A histidine that accepts a phosphoryl group and passes it on is the hallmark of an HPt domain. The target here was an HPt domain-containing protein from Saccharospirillum, and the binder was a helical miniprotein of 65 residues. All structures and binding effects described below were computed, and none should be taken as a laboratory finding.

Target sequence: MTADQPDQHLDDAALTDLRDLLEDDFSDLIETFLGDARERYTELVALNQHPEPDAQTVRGTAHSFKGSCLNVGVTRLAQLCRRLEEMANADQLDSVDSLLADIGTELTEVERLLRSQYL

Starting binder sequence: MRKNRVFFFLAGKLLELMERKGIGVEDLPPEDRRDVERVMRIVRENGEPEPDDFAKILAVMRALR

The starting binder lay against the target with its first and third helices. Each round introduced mutations into the parent, meaning the best binder so far.

The first round put methionine in place of both Val6 and Leu58, and the predicted interaction kept about the parent's strength. Val6 had rested against the target's Phe33, while Met6 also reached target Leu29, Thr32 and Val72. Met58 met the same target residues as the leucine had, Leu18 and Leu21. The wider reach brought no net gain, and the parent was kept.

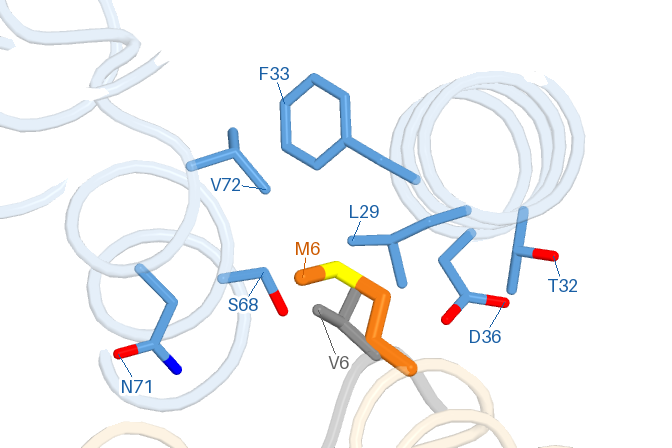
Methionine in place of Val6 near target Leu29, Thr32, Phe33 and Val72, with the old side chain gray, the new one orange and the target's residues blue. Only one of the repeated predictions is pictured each time, with dashes for its possible hydrogen bonds; the text goes by what most predictions agree on, which may be fewer bonds.

Phenylalanine in place of Leu58 was predicted to enhance affinity. The ring lay against the same target Leu18 and Leu21, and its broad face probably covered these nonpolar side chains more fully. Elsewhere, the binder's Asn4 gained hydrogen bonds to target Ser64 and Ser68. This variant became the parent.

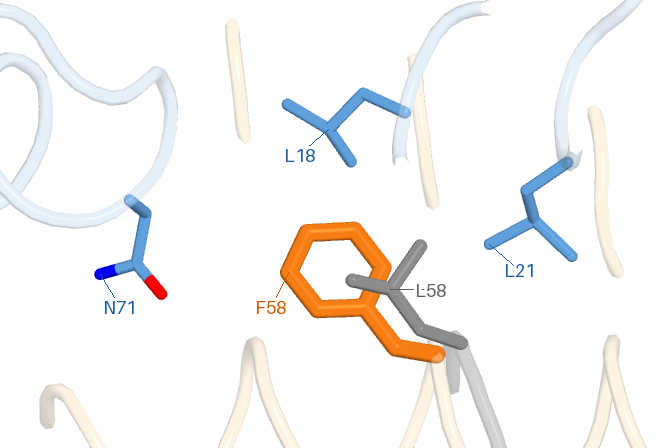
Phenylalanine in place of Leu58, with target Leu18, Leu21 and Asn71.

With glutamate in place of Arg2 and proline in place of Glu50, computed binding showed a large decrease. Arg2 had formed a salt bridge with the target's Glu43, so the mutation turned an attraction into a meeting of like charges. Glu50 had only grazed target His63, and Pro50 made no lasting contact. Charge repulsion was the likelier cause, although proline could also have strained its loop.

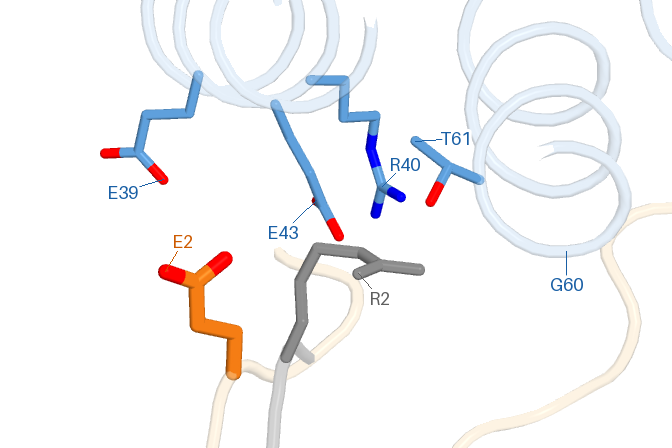
Glutamate in place of Arg2, with target Glu39, Arg40 and Glu43.

Isoleucine in place of both Lys13 and Phe58 left predicted affinity far below the parent's. Ile13 still touched the target's Asp25 but could not form the lysine's salt bridge. Ile58 kept target Leu18 and Leu21 as neighbors, though with a smaller, branched side chain. Either mutation could have been responsible.

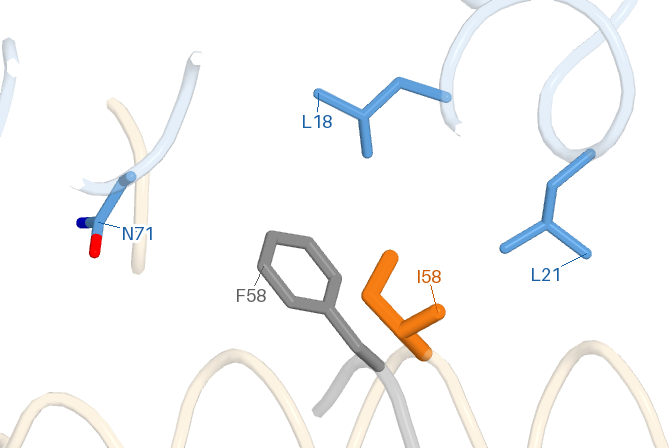
Isoleucine in place of Phe58, with target Leu18, Leu21 and Asn71.

The variant with glycine in place of Val6 and tyrosine in place of Phe54 lost much of its modelled binding strength. Glycine, which has no side chain and tends to destabilize helices, gave up the contact with target Phe33. Tyr54 stayed against target Asn71, its added hydroxyl finding no new partner. The hydrogen bonds from the binder's Asn4 to the two target serines also disappeared.

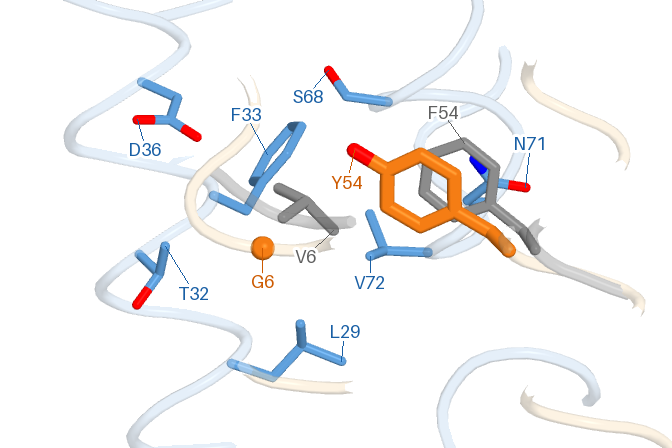
Glycine in place of Val6 and tyrosine in place of Phe54, with target Leu29, Phe33 and Asn71.

Tyrosine in place of Lys13 was predicted to reduce affinity sharply. The lysine had paired with the target's Asp25, but the variant could not be placed reliably on the target, so its contacts were unknown. Both tyrosine and the earlier isoleucine removed the positive charge, which suggested that the salt bridge mattered.

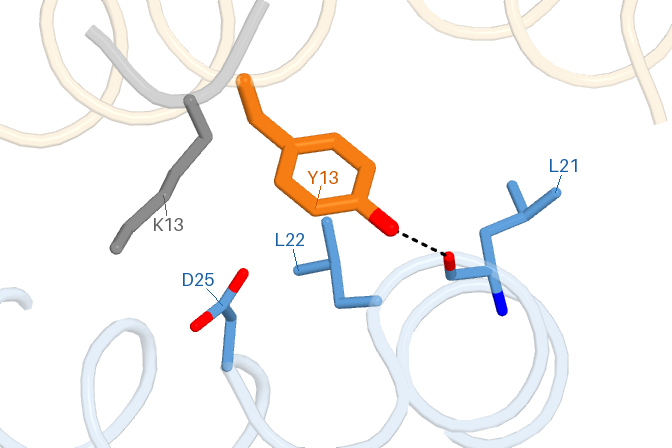
Tyrosine in place of Lys13, with target Leu21, Leu22 and Asp25.

For leucine in place of Phe54, the computed change in binding was a decrease. Leucine preserved the contact with target Asn71, while the binder's Asn4 lost its hydrogen bond to target Ser68. A flat ring may have fitted this surface better than a branched chain, although the contacts alone did not establish that.

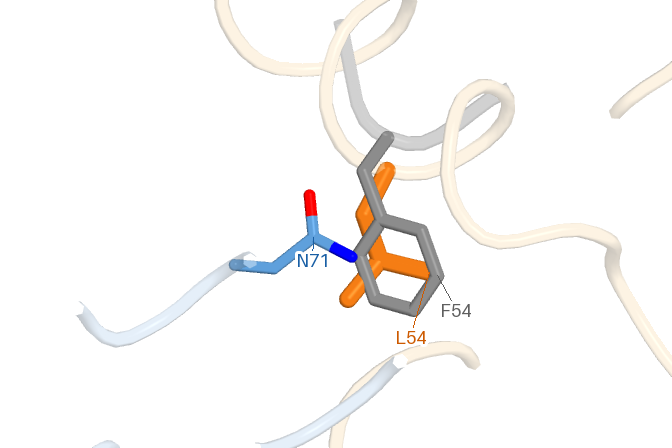
Leucine in place of Phe54, with target Asn71.

Phenylalanine in place of Leu15, together with lysine in place of Arg65, improved predicted affinity over the parent. Neither residue at position 15 held a contact with the target. Arg65 had hydrogen-bonded to the backbone of target Leu21 and formed a salt bridge with target Glu23, whereas Lys65 bonded to the backbone of target Asp20 and leaned on Leu21. These contacts did not explain the gain, and both mutations passed into the new parent.

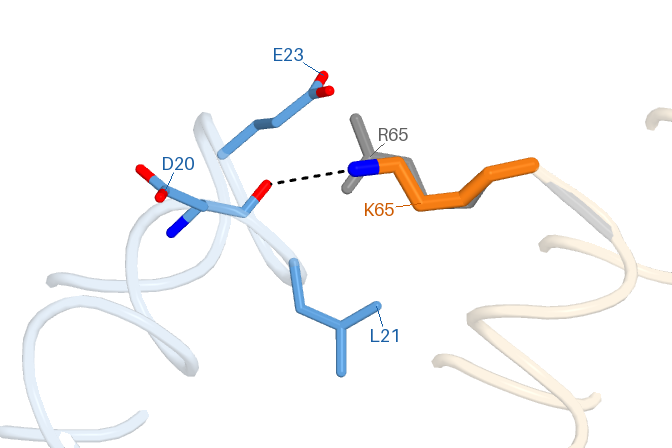
Lysine in place of Arg65, with target Asp20, Leu21 and Glu23.

With phenylalanine in place of Asn4 and leucine in place of Phe9, the modelled interaction became much weaker. The asparagine's amide had hydrogen-bonded to target Ser64 and Ser68, a role that a nonpolar ring could not fill, and Phe4 merely brushed the surface. Leu9 retained the contacts with target Asp28 and Leu29. The missing hydrogen bonds were a plausible cause, but the mutations were not tested separately.

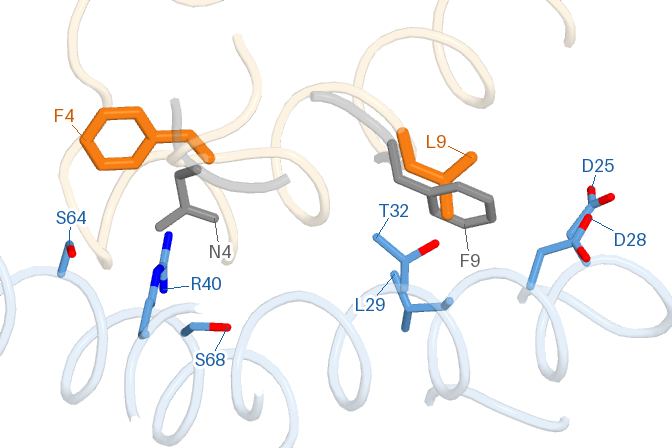
Phenylalanine in place of Asn4 and leucine in place of Phe9, with target Asp28, Leu29, Ser64 and Ser68.

Glutamine in place of Met40 and valine in place of Pro51 formed an affinity-enhancing pair in the prediction. Position 40 had no stable target contact before or after. Pro51 had scarcely reached target Asn71, but Val51 hydrogen-bonded to it through the backbone and settled against target Leu70. Valine has the backbone NH that proline lacks, which may have helped, though a contribution from Gln40 could not be excluded. Both were carried forward.

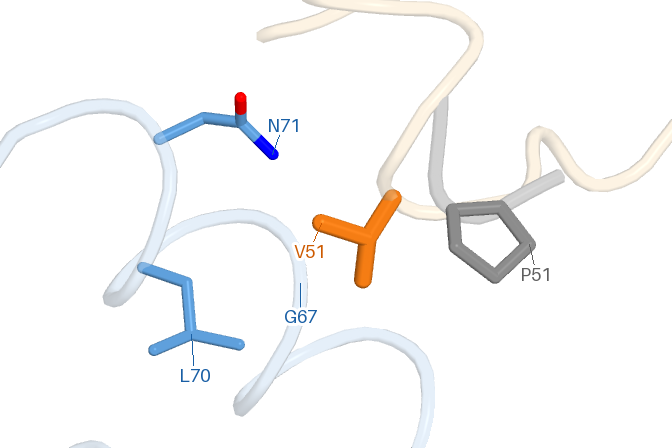
Valine in place of Pro51, with target Gly67, Leu70 and Asn71.

Glutamine in place of Arg5 and leucine in place of Val6 produced a decrease in computed binding. The arginine's salt bridge to target Glu39 became a hydrogen bond from a neutral amide. Leu6 added target Leu29 and Val72 to the valine's contacts with Phe33 and Ser68. As with methionine earlier, more contacts at position 6 came without an overall benefit.

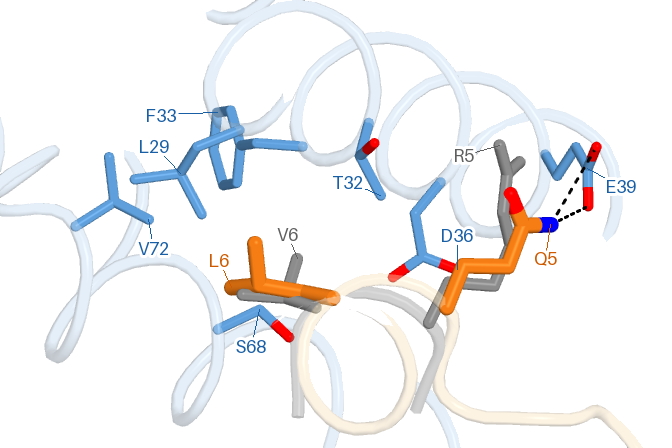
Glutamine in place of Arg5 and leucine in place of Val6, with target Leu29, Phe33, Glu39 and Val72.

Asparagine in place of Phe54 greatly diminished predicted affinity. The ring had spanned target Gly67 and Asn71, whereas the small polar side chain reached only Gly67. The whole binder shifted, losing the salt bridge from its Arg2 and the serine hydrogen bonds from its Asn4. Taken with the leucine result, this suggested that Phe54 helped to seat the binder.

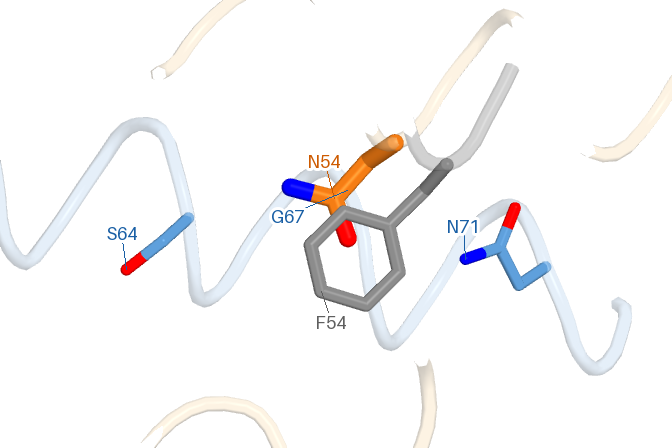
Asparagine in place of Phe54, with the old binder laid onto the new pose near target Ser64, Gly67 and Asn71.

The variant carrying histidine in place of Phe9 and arginine in place of Lys65 was modelled to interact far more weakly than the parent. His9 kept target Asp28 and Leu29 and added a hydrogen bond to target Thr32, but set a more polar ring against the leucine. In this parent, Lys65 had bonded to the backbone of target Leu21 and paired with target Glu23; Arg65 held neither contact. Since arginine had made both in earlier designs, their loss was probably not inherent to that side chain.

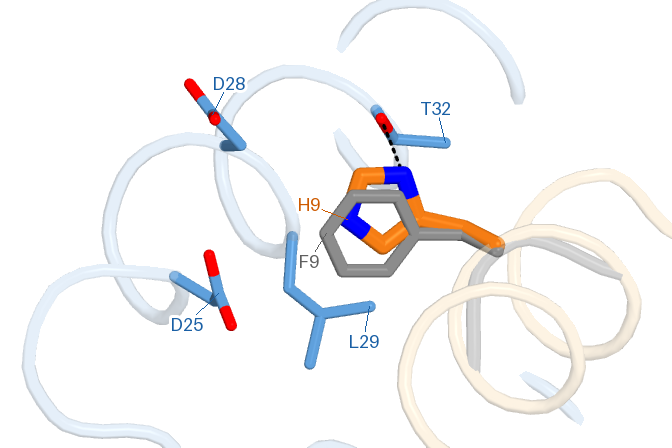
Histidine in place of Phe9, with target Asp28, Leu29 and Thr32.

Proline in place of Lys3 was predicted to be about neutral for affinity. The hydrogen bond to target Arg40 came from the binder's backbone and survived the mutation, so the lysine side chain appeared dispensable. The parent stayed unchanged.

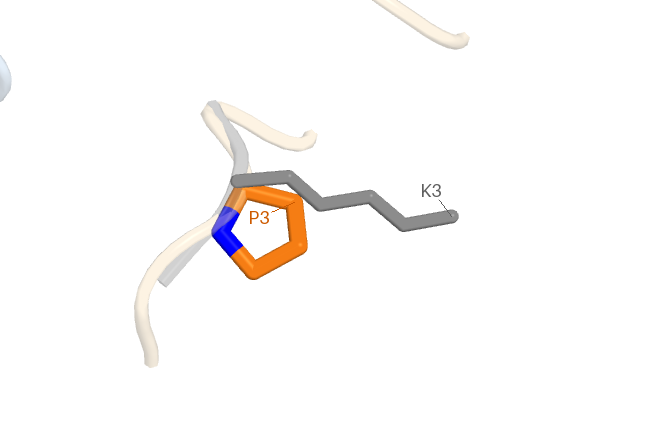
Proline in place of Lys3, with no target residue near enough to be drawn.

With phenylalanine in place of Arg5 and tryptophan in place of Phe58, computed binding fell steeply. Phe5 touched target Asp36 but had no charge to offer target Glu39. Trp58 remained on target Leu18 and Leu21 while losing a contact that Phe58 had by then made with target Asn71. The binder's Val51 also lost its hydrogen bond to that asparagine. The larger ring may have fitted poorly, but its effect was inseparable from that of the lost salt bridge.

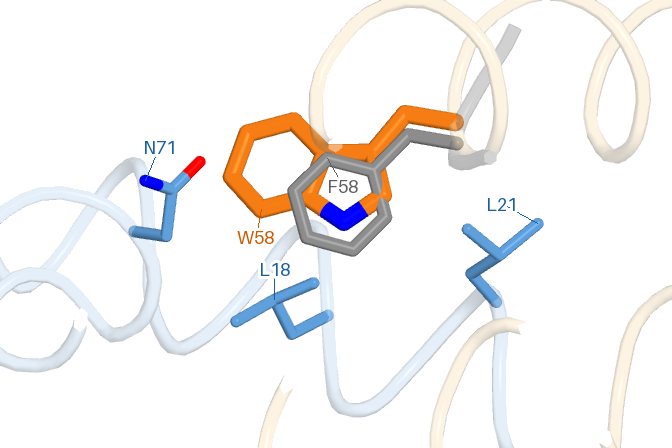
Tryptophan in place of Phe58, with target Leu18, Leu21 and Asn71.

Serine in place of Phe9 lowered predicted affinity relative to the parent. The short side chain hardly reached target Asp28 and Leu29, which the ring had covered. A new salt bridge from the binder's Lys13 to target Asp28 evidently did not make up for the lost packing.

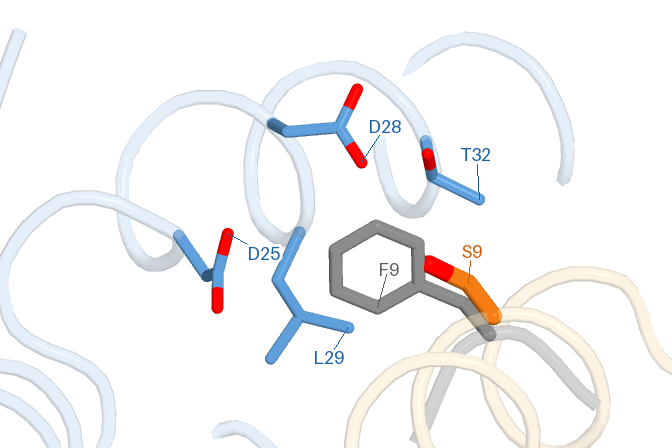
Serine in place of Phe9, with target Asp28, Leu29 and Thr32.

Serine in place of Met1 and threonine in place of Glu48 cost the modelled interaction some strength. Met1 had lain against target Thr57 and Gly60, and Glu48 had hydrogen-bonded to target Ser64. Neither replacement kept a regular contact, presumably because both were too short.

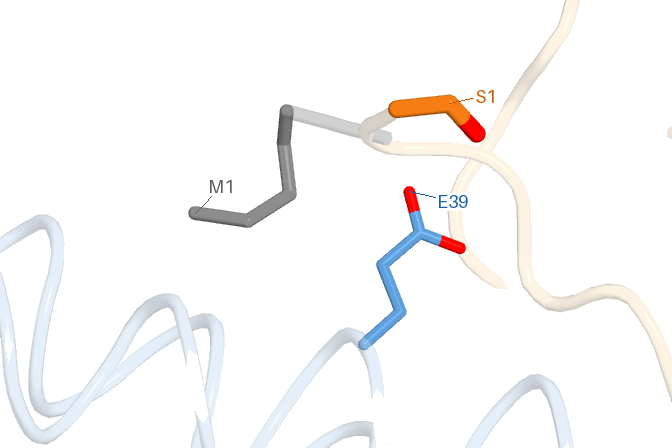
Serine in place of Met1, with the old binder laid onto the new pose near target Glu39.

Serine in place of Met1, this time with methionine in place of Phe9, was predicted to reduce affinity severely. Ser1 again lost its hold on the target, and Met9 touched target Leu29 but no longer Asp28. The binder's Val51 also lost its hydrogen bond to target Asn71. The larger drop than in the preceding round suggested that, alongside Ser1, losing Phe9 cost more than losing Glu48.

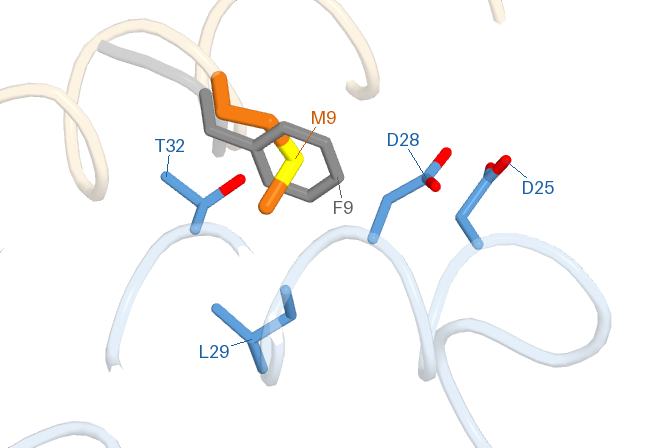
Methionine in place of Phe9, with target Asp28, Leu29 and Thr32.

The best design was therefore the parent established in the tenth round, which differed from the start by Phe15, Gln40, Val51, Phe58 and Lys65. Its interface was modelled with confidence, and its predicted binding was far better than that of the starting binder.

Final binder sequence: MRKNRVFFFLAGKLFELMERKGIGVEDLPPEDRRDVERVQRIVRENGEPEVDDFAKIFAVMRALK

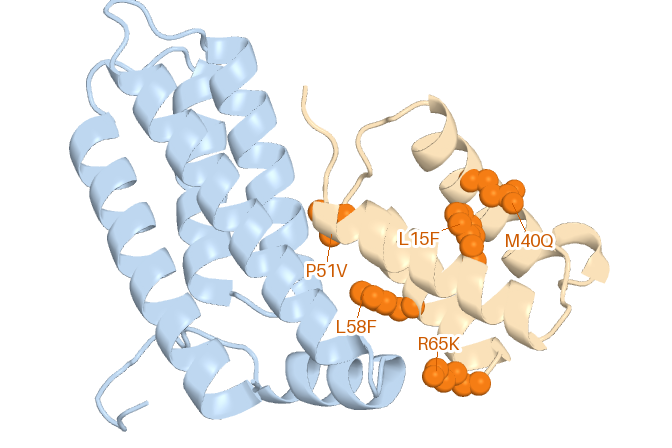
The final complex, with the target pale blue, the binder pale orange and the side chains that differ from the start shown as orange spheres.

The predictions favored a binder that brought three phenylalanines to this target: Phe58 on target Leu18 and Leu21, Phe54 across target Gly67 and Asn71, and Phe9 over target Asp28 and Leu29. Each was supported by at least one single mutation. Binder Leu10 and Met61 completed the nonpolar cover, valine sufficed at position 6 against target Phe33, and Val51 beside target Leu70 belonged to a favorable pair.

Around this core, the predictions favored positive charges facing the target's acids: Arg2 at Glu39 and Glu43, Arg5 at Glu39, Lys13 at Asp25 and Lys65 at Glu23. They also favored hydrogen-bonding side chains at binder positions 4 and 48, by the target's serines, and a long side chain at position 1. Except for Lys13, these preferences rested on paired mutations and were less certain. The changes to avoid were removing or reversing those charges, replacing the three rings with smaller or more polar groups, and adding bulk on the assumption that more contact would strengthen predicted binding.